# Around Trp59: Fitting a Nanobody to an Acetyltransferase

## The tryptophan and its surroundings

The most distinctive feature of this site is a tryptophan. It sits in a loop of the target, just ahead of a strand, and few residues offer a broader aromatic surface. Nearby strands bring leucine, isoleucine, glycine and phenylalanine, while charged side chains of both signs lie around them. A binder therefore meets two problems at once: covering greasy surface and answering charge.

The target is an acetyltransferase from *Proteus hauseri*; enzymes of this class transfer an acetyl group from acetyl-CoA to another molecule. The binder is a nanobody, whose three variable loops are called CDR1, CDR2 and CDR3. Both chains are numbered sequentially, so the nanobody numbers follow no antibody scheme.

Target sequence: MKKKNFTFEHITANDWLFFHDLYISQNVMKYISGVMTEEQIKEAFESRLPIWNIHSTHWLCMVIRNEKKAPMGLIGLKIVESQAEEQGITAEVGFIIEPQYAGQGLATKALMSMLVDERFKLITRFIAVVTAGNLASEQVLKKSGFTFKDITKENYLINNVLYDDHNYELLR

Starting nanobody: QVQLQESGGGLVQAGGSLRLSCAASGNLLIFKSVGWYRQAPGKEREFVAGINKGGTNYADSVKGRFTISRDNAKNTVYLQMNSLKPEDTAVYYCAADRSSGFVEYWGQGTQVTVSS

This is the structural model for those sequences.
């Protein structure tokens, strides 16, 4: 594997402007959310600041940075309830790449790097949810080893349009 | 625009019960998961209970005493709190999240005070 040219750093208070700029961008949020208020964005940001470990119930949110320390996106995971009789831990993954860095395989490289990180060795099942029509995110998941599982029909409203959610899974 | 409103908090004696409600304006019924969190003075916000399509999950400190449920027809999530203890005193928040992109919406909270 080629040496990666990015790092992951847990989000801190110093990342507010970058986080805010992503969350107010309609282009970035097209398949993610409708318009959020300033207070909603602030609460989302603050909920990610606490120290994270495998027993945490909040999102682990990491800033993807290049070798010049410029932020390029967000990536992370949240521990979710395991299925009955499941013997491992299940986590849901999420990522947002700033548009100027899109289209160059960054999300795939970042996701694959996160999946093999020793901090997450107890996680045996990863899931992801993608809004139907978000073909770029689906390609990232497929290239990272996720398998399509099912569709939740008309599950999410964005700007007065109901979207199906496509559910993906990776077992290891 | 999504807004969450908690209700049902109040003052209750130890051993008593309360039922919290989280009602959404907008599109809560389409969120993947909804959870309850609480924050006591001077402490970090902590997870209490969550519900998604795959089931429910509880913090160890509340298992067997608290029950989360969802009524999709009313677009409302409930937290039934039984056998309340003084250490359950906190502001209780509901949060709804959409995983793809780290989107979370938080309510403004409701105070629960358990007296001895």
């Amino acid at each position: 594997m080629k040496k990666k040219n990015f790092t992951f750093e847990h989000i801190t208070a110093n990342d507010w402007l970058f986080f805010h700029d992503l969350y107010i961008s309609q282009n970035v949020m097209k398949y993610i959310s409708g318009v959020m208020t300033e207070e909603q964005i602030k609460e989302a940001f603050e909920s990610r600041l606490p120290i994270w470990n495998i027993h945490s119930t909040h999102w682990l949110c990491m800033v993807i940075r290049n070798e010049k320390k410029a932020p390029m996106g967000l990536i992370g995971l949240k521990i979710v309830e395991s299925q009955a009789e499941e013997q491992g831990i299940t986590a849901e993954v999420g990522f947002i790449i700033e548009p100027q860095y899109a289209g160059q395989g960054l999300a795939t490289k970042a996701l694959m790097s996160m999946l093999v990180d020793e901090r997450f060795k107890l996680i045996t099942r990863f899931i992801a949810v993608v809004t139907a029509g978000n073909l770029a995110s689906e390609q990232v998941l497929k290239k990272s080893g996720f398998t399509f599982k099912d569709i939740t029909k008309e599950n999410y409203l964005i700007n007065n349009v109901l979207y199906d959610d496509h559910n993906y899974e990776l077992l290891r | 625009q999504v807004q969450l409103q908690e209700s049902g908090g109040g003052l209750v004696q130890a051993g008593g019960s309360l039922r919290l409600s989280c009602a959404a304006s907008g599109n809560l019924l389409i969120f993947k998961s909804v959870g309850w969190y609480r924050q006591a003075p001077g402490k970090e916000r902590e997870f209490v209970a969550g519900i998604n399509k795959g089931g429910t999950n509880y913090a160890d400190s509340v298992k067997g005493r608290f029950t989360i449920s969802r009524d999709n027809a009313k677009n409302t999530v409930y937290l039934q709190m039984n056998s309340l203890k003084p250490e359950d005193t906190a502001v209780y928040y509901c949060a709804a999240d959409r995983s793809s992109g780290f989107v979370e919406y938080w309510g403004q909270g409701t105070q629960v005070t358990v007296s001895s």

In the target, the tryptophan is Trp59. Strand residues Leu74, Ile75, Gly76, Gly94, Phe95 and Ile96 belong to the same site, as do the charged residues Arg48, Lys78 and Glu92.

Every structure and every verdict on binding given here is computed; none has been measured. The starting nanobody is the first reference, and the model finds no trustworthy arrangement for it on the target. Each design changes the current reference, which is replaced only when a design is predicted to do better.

## The tip of CDR3

The first design carries two neighbouring mutations in CDR3, F102N and V103E. It is inferior to the reference by the computed score, so neither mutation is kept. Phe102 and Val103 have no reliable position before the change, and Asn102 and Glu103 have none after it. The contacts cannot explain the result, although both mutations exchange a nonpolar side chain for a polar or charged one.

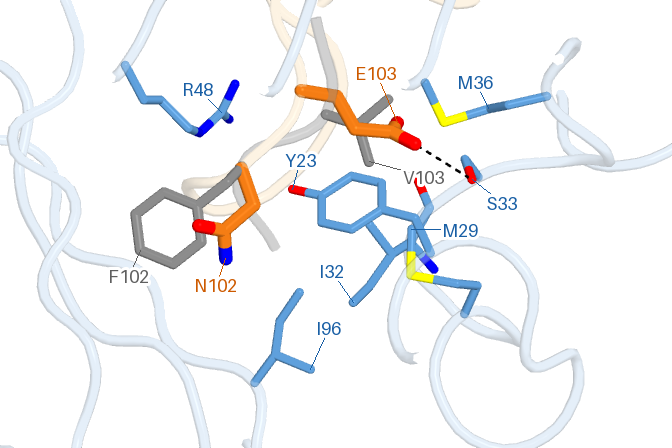
*F102N and V103E in close-up, with the old side chains in gray, the new ones in orange and target residues, including Tyr23, Met36 and Arg48, in blue. In every panel, a dashed line is a polar contact in that particular model; the description keeps to bonds found in a majority of the models.*

The next design joins S33Y, in CDR1, to S100K, in CDR3. Together they are predicted to impair binding, and the starting nanobody remains the reference. Again the model settles on no position for either residue, old or new. A bulky aromatic and a long, positively charged chain have replaced two small serines, but nothing in the contacts shows which matters.

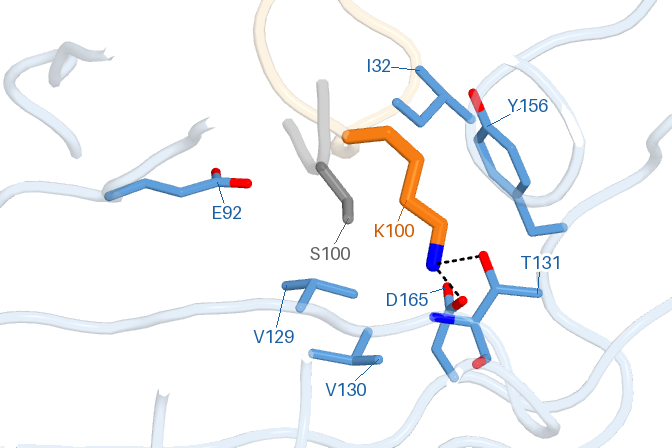
*S100K in close-up, with target residues including Glu92, Val129 and Asp165.*

Two further CDR3 mutations, S99P and E104D, make up the following design. The modelled interaction gets stronger, and both are carried forward in a new reference. The nanobody now has a trusted placement: Pro99 lies against the target's Glu92 and Val129, and Asp104 forms a salt bridge with the target's Arg48. The opposite charges of that pair probably help. However, Glu104 was negative too, and the two mutations are not tested apart, so neither can claim the gain.

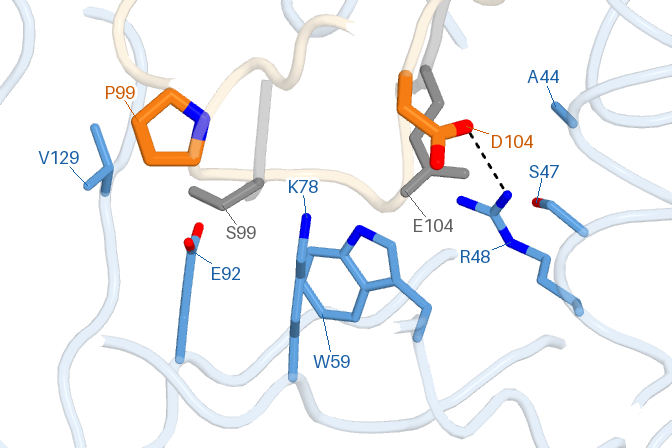
*S99P and E104D in close-up, with target residues including Arg48, Trp59, Glu92 and Val129.*

## Phe102 and the strands

With a placement to examine, the next design combines L29Q in CDR1 with F102N in CDR3. It is predicted to bind far more weakly, and the reference stands. In that reference, Leu29 touches the target's Leu162. Phe102 does much more: its side chain covers the target's Trp59, Leu74, Ile75, Gly76, Gly94, Phe95 and Ile96, while its backbone hydrogen-bonds to Tyr23 and Arg48. Neither Gln29 nor Asn102 is placed with confidence. A small, polar asparagine is probably a poor substitute on so nonpolar a surface, though the share due to L29Q is unknown.

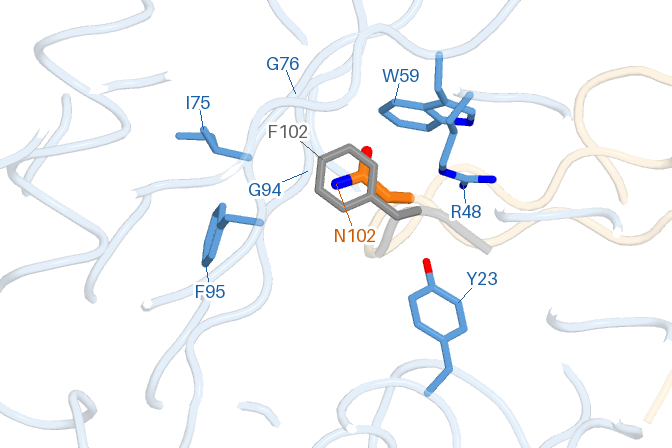
*F102N in close-up, with target residues including Trp59, Ile75, Gly94 and Phe95.*

Position 102 changes again in a design pairing F102M with K32S, a CDR1 mutation. By the score it is level with the reference, which is retained. Met102 keeps the backbone hydrogen bonds to the target's Tyr23 and Arg48 and most of the packing, giving up Phe95 and Ile96 but reaching Cys61. Lys32 had rested against the target's Asn155; Ser32 makes no lasting contact, and the nanobody's Phe31 touches Asn155 instead. Methionine, also large and nonpolar, plausibly does much of phenylalanine's work.

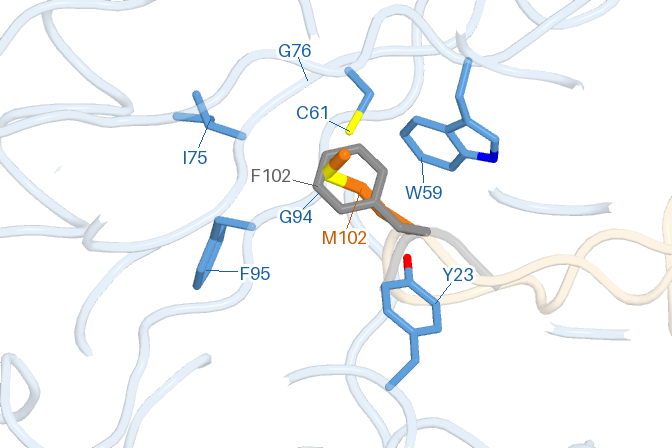
*F102M in close-up, with target residues including Trp59, Cys61, Gly94 and Phe95.*

## The charged start of CDR3

Attention moves to the first residues of CDR3, with D97T and R98K made together. The pair is predicted to impair binding, and neither is kept. In the reference, Asp97 forms a salt bridge with the target's Lys78, although it also lies near Glu92, which has the same charge. Arg98 packs against the target's Tyr156, hydrogen-bonds to Thr131 and forms a salt bridge with Asp165. Neither replacement has a dependable position. Threonine cannot supply the charge of Asp97, which may contribute, but the pair leaves the cause open.

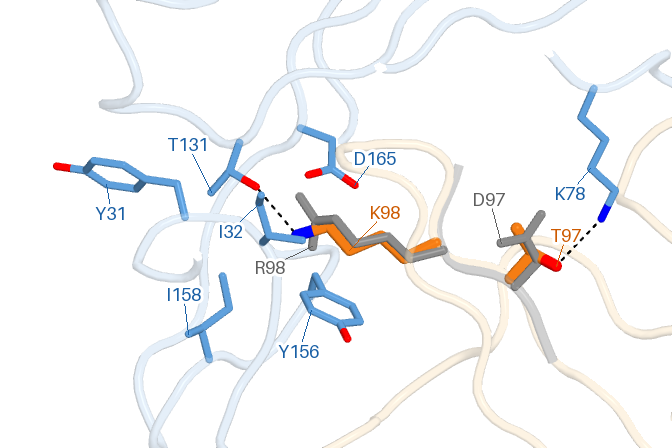
*D97T and R98K in close-up, with target residues including Lys78, Tyr156 and Asp165.*

A single mutation, D97N, then tests position 97 alone. The modelled interaction gets weaker, and Asp97 stays. Asparagine is close to aspartate in size but neutral, so it cannot form the salt bridge with the target's Lys78, and the model assigns it no firm position. Loss of that charge is a reasonable inference for the drop, even though the target's Glu92 is also near.

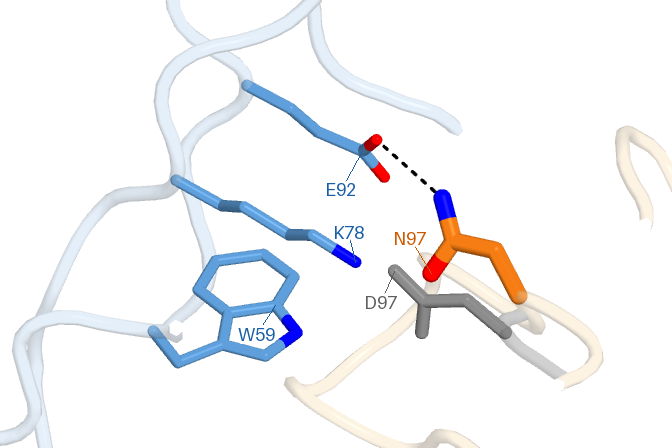
*D97N in close-up, with the target's Trp59, Lys78 and Glu92.*

The next design makes F102Y and D104S, both in CDR3. It is inferior by the score, and the reference does not change. Phe102 had covered the target's Trp59 and neighbouring strands, and Asp104 had paired with Arg48; the model is unsure where Tyr102 and Ser104 go. Tyrosine adds a polar hydroxyl to the ring and serine removes a charge. Either could be costly, and this design cannot separate them.

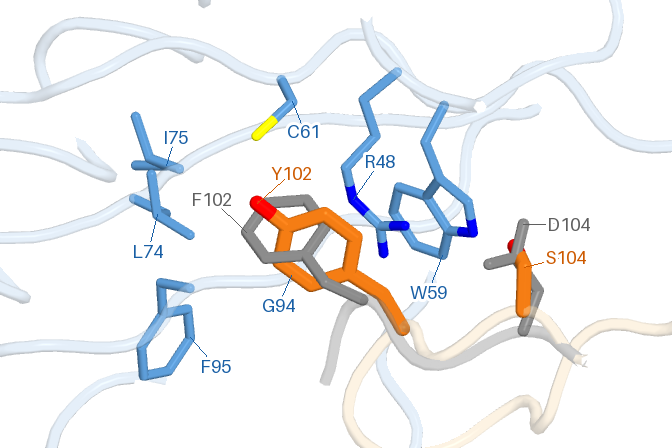
*F102Y and D104S in close-up, with target residues including Arg48, Trp59, Leu74 and Phe95.*

## CDR2, CDR1 and the end of CDR3

Two CDR2 mutations come next, N52S and G54V. Together they are predicted to improve binding, and both enter the reference. Asn52 had made only marginal contact with the target's Glu81, whereas Ser52 hydrogen-bonds to it. Gly54 had no lasting contact, and Val54 now packs against the same glutamate. Valine has a side chain where glycine has none, which may help fill this edge of the interface. The individual contributions remain unknown.

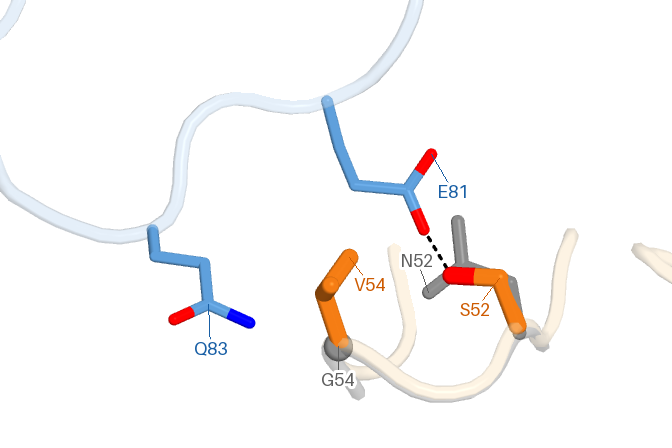
*N52S and G54V in close-up, with the target's Glu81 and Gln83.*

N27S in CDR1 and Y105R near the end of CDR3 form the next design. The modelled interaction becomes much weaker, and both are dropped. Asn27 had touched the target's Leu157, and Tyr105 had packed against Met36; neither new side chain is confidently placed. Arginine's charge is probably less welcome than an aromatic ring beside methionine, but the effect of N27S is not isolated.

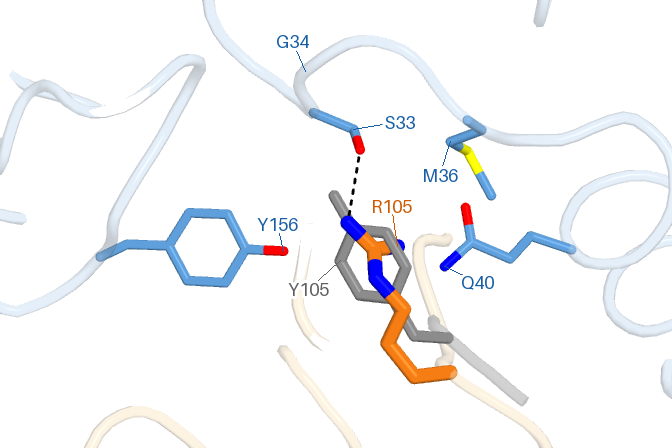
*Y105R in close-up, with target residues including Met36, Gln40 and Tyr156.*

The following design joins K32R in CDR1 to N57K, just after CDR2's glycines. It is superior by the computed score, and both mutations are carried forward. Lys32 already forms a salt bridge with the target's Glu92 in this reference; Arg32 keeps it and also packs on Val80. Lys57 only grazes the target's Thr57. Elsewhere, the nanobody's Glu44 gains a hydrogen bond to the backbone of Ile51, while Val103 loses contact with Tyr23 and Met36. Arginine's larger side chain may account for the added packing, but credit for the improvement stays shared.

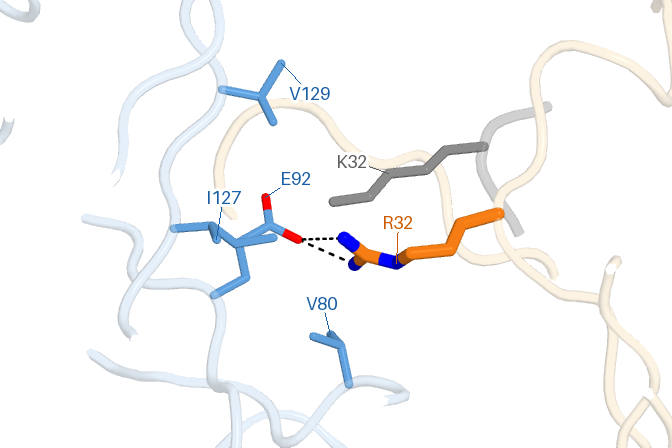
*K32R in close-up, with the target's Val80, Glu92, Ile127 and Val129.*

## Asp104 and the middle of CDR3

Now D104S is made by itself. It is predicted to impair binding severely, so Asp104 is retained. The salt bridge with the target's Arg48 disappears, and Ser104 hydrogen-bonds to Trp59 instead. The nanobody's Tyr37 also loses its hydrogen bond to the target's Thr57. The new hydrogen bond evidently does not compensate, perhaps because serine has no charge to offer Arg48.

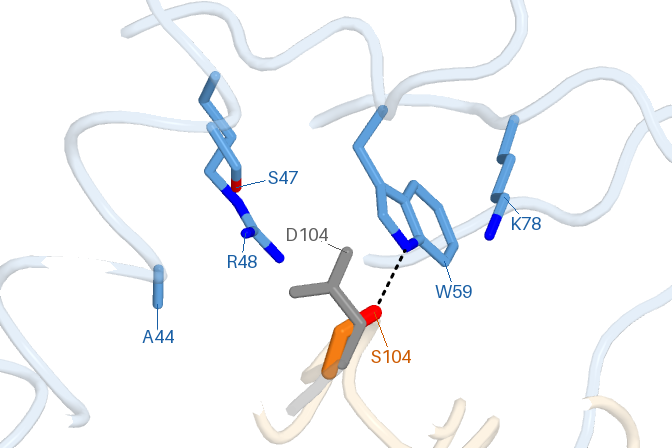
*D104S in close-up, with target residues including Ser47, Arg48 and Trp59.*

S100G, in the middle of CDR3, is the next mutation. It is predicted to strengthen binding, and Gly100 joins the reference. Ser100 had packed on the target's Val129; Gly100 gives up that contact, and its backbone hydrogen-bonds to Glu92. Asp97 is also no longer crowded against that like-charged glutamate. With no side chain, glycine may simply let the loop approach more closely.

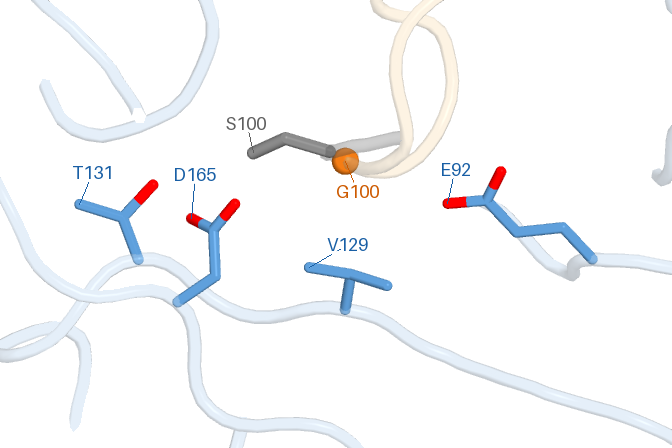
*S100G in close-up, with the target's Glu92, Val129, Thr131 and Asp165.*

## Arg32 opposite Glu92

The next design returns to CDR1 with R32Y. The modelled interaction gets far weaker, and Arg32 remains. Arg32 had packed on the target's Val80 and formed a salt bridge with Glu92. Tyr32 packs on Glu92 and Ile127, but it is neutral and cannot replace the salt bridge, a likely part of the loss. Other contacts shift as well: Asp97 again comes near Glu92, and Glu44 loses its hydrogen bond to the backbone of Ile51.

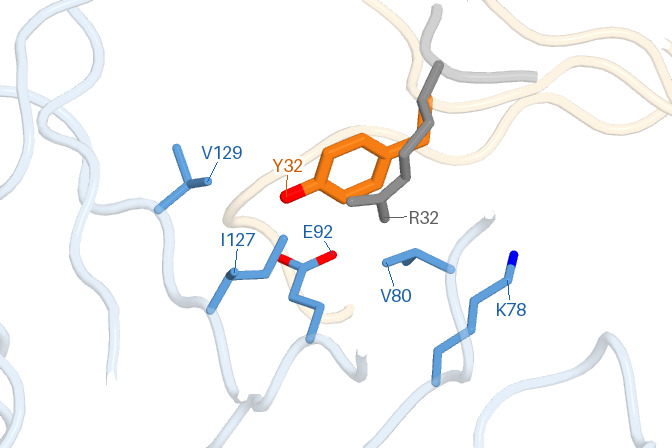
*R32Y in close-up, with target residues including Val80, Glu92 and Ile127.*

## Positions 101 to 104

At the centre of CDR3, G101Y is tried alone. It is inferior by the score, and Gly101 is kept. The glycine's backbone had hydrogen-bonded to the target's Glu92. Tyr101 instead packs on Ile32 and Val130 and hydrogen-bonds to Asn134. More side-chain contact thus comes with a poorer prediction; tyrosine's bulk may be hard to accommodate, though the contacts do not prove it.

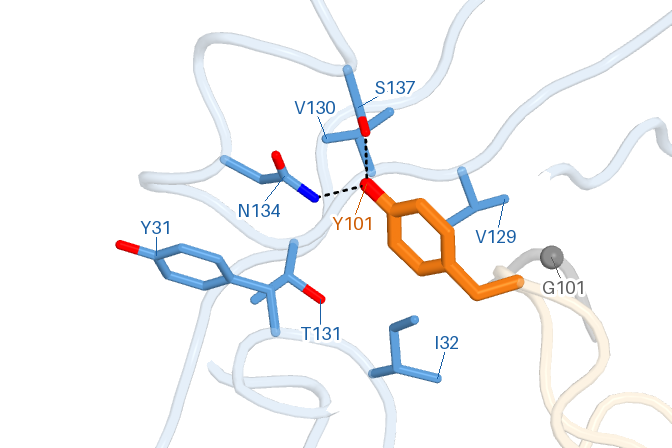
*G101Y in close-up, with target residues including Ile32, Val130 and Asn134.*

Position 101 changes once more in a design with G101N and V103A. This pair is predicted to improve binding, and both mutations are adopted. Asn101 also gives up the backbone hydrogen bond to the target's Glu92, but its side chain bonds to the backbone of Phe95 and packs on Ile32 and Gly94. Val103 had packed on Ile32, while Ala103 makes only slight contact with Trp59. Asp104 now packs on Trp59 too, and Asp97 loses its salt bridge with Lys78. Asparagine's modest size and polarity may suit this spot, but the gain belongs to the pair.

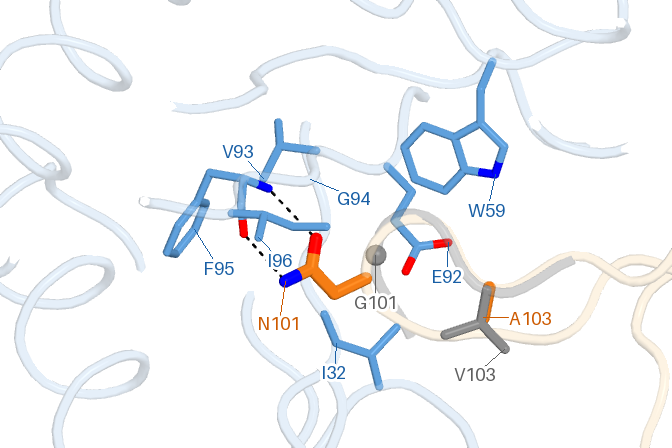
*G101N and V103A in close-up, with target residues including Ile32, Trp59, Gly94 and Phe95.*

D104F offers an aromatic side chain beside the target's tryptophan. Binding is predicted to be much weaker, and Asp104 stays. Phe104 packs on the target's Trp59 and Lys78, but the salt bridge with Arg48 is gone. Asp97 recovers its salt bridge with Lys78, and even so the prediction falls. As with serine, the missing negative charge is the likeliest reason.

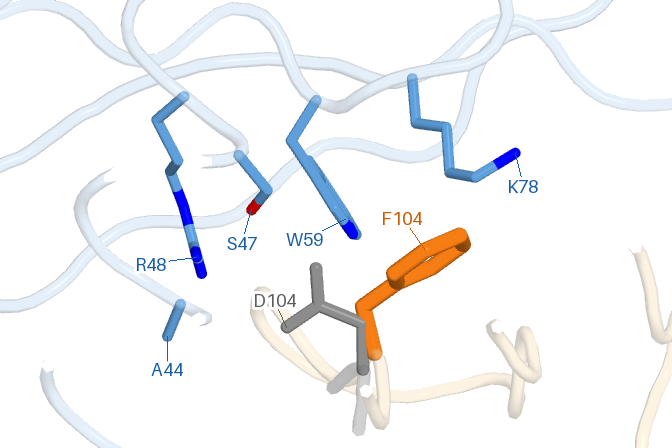
*D104F in close-up, with target residues including Arg48, Trp59 and Lys78.*

## Arg98 beside Tyr156

R98K is now made without a companion. The score barely distinguishes it from the reference, which keeps Arg98. Arginine packs on the target's Tyr156 and hydrogen-bonds to the backbone of Ile32. Lysine keeps the packing and exchanges the hydrogen bond for a salt bridge with Asp165. Both side chains are long and positively charged, which probably explains why they are nearly interchangeable.

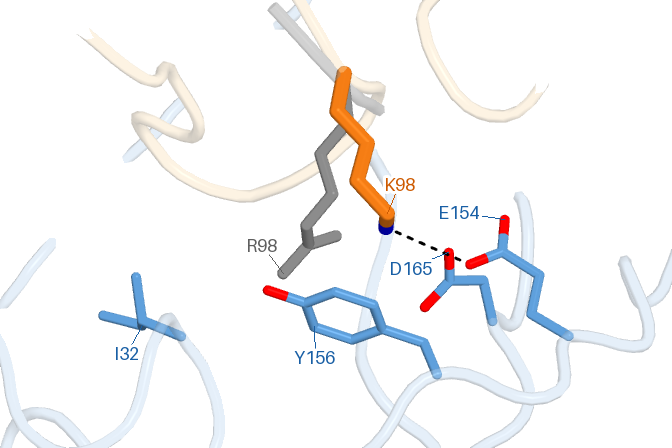
*R98K in close-up, with the target's Ile32, Glu154, Tyr156 and Asp165.*

## The assembled interface

The best design overall is the reference that gained G101N and V103A. It also carries K32R, N52S, G54V, N57K, S99P, S100G and E104D, and it is predicted to bind far better than the starting nanobody.

Best nanobody: QVQLQESGGGLVQAGGSLRLSCAASGNLLIFRSVGWYRQAPGKEREFVAGISKVGTKYADSVKGRFTISRDNAKNTVYLQMNSLKPEDTAVYYCAADRPGNFADYWGQGTQVTVSS

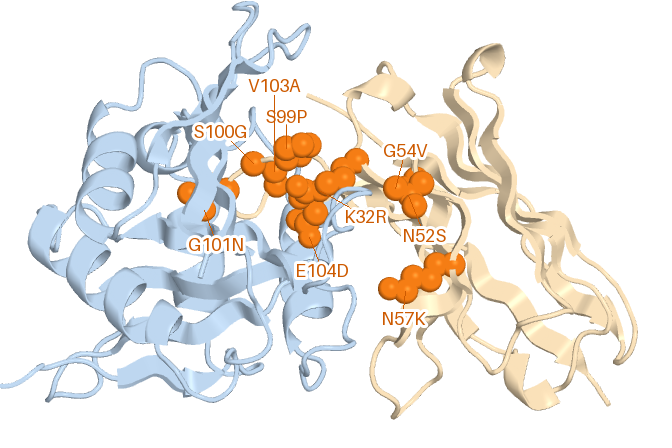
*The whole final complex, with the target in pale blue, the nanobody in pale orange and the side chains that differ from the start as orange spheres.*

## What this target wants from a binder

The predictions favor a large, nonpolar side chain at nanobody position 102, over the target's Trp59 and adjoining strands. Phenylalanine serves, and methionine does about as well in the one pair that includes it. Asparagine appears only in weaker pairs; tyrosine's single trial is clouded by the D104S beside it.

Position 104 calls for a negative charge facing the target's Arg48. Serine and phenylalanine, each tested alone, are both much worse. Whether aspartate surpasses glutamate is unsettled, because E104D arrived with S99P.

At position 32, a positive charge suits the target's Glu92, and replacing Arg32 with tyrosine is costly. Serine did no visible harm alongside F102M, but the lysine it replaced was not then in a salt bridge. Position 98 accepts arginine or lysine near Tyr156. At position 97, aspartate is favored over asparagine, yet the best design lacks its salt bridge with Lys78, so charge pairing may not be the whole story.

The middle of CDR3 favors restraint: glycine at 100, and asparagine rather than bulky tyrosine at 101, with asparagine's benefit still tied to V103A. In CDR2, Ser52 and Val54 suit the area around the target's Glu81 as a pair.

The things to avoid are polar replacements over the strands, loss of charge opposite Arg48 or Glu92, and bulk at position 101. Extra contacts alone are a poor guide: several weaker designs gain new ones while losing an interaction that the predictions appear to value more.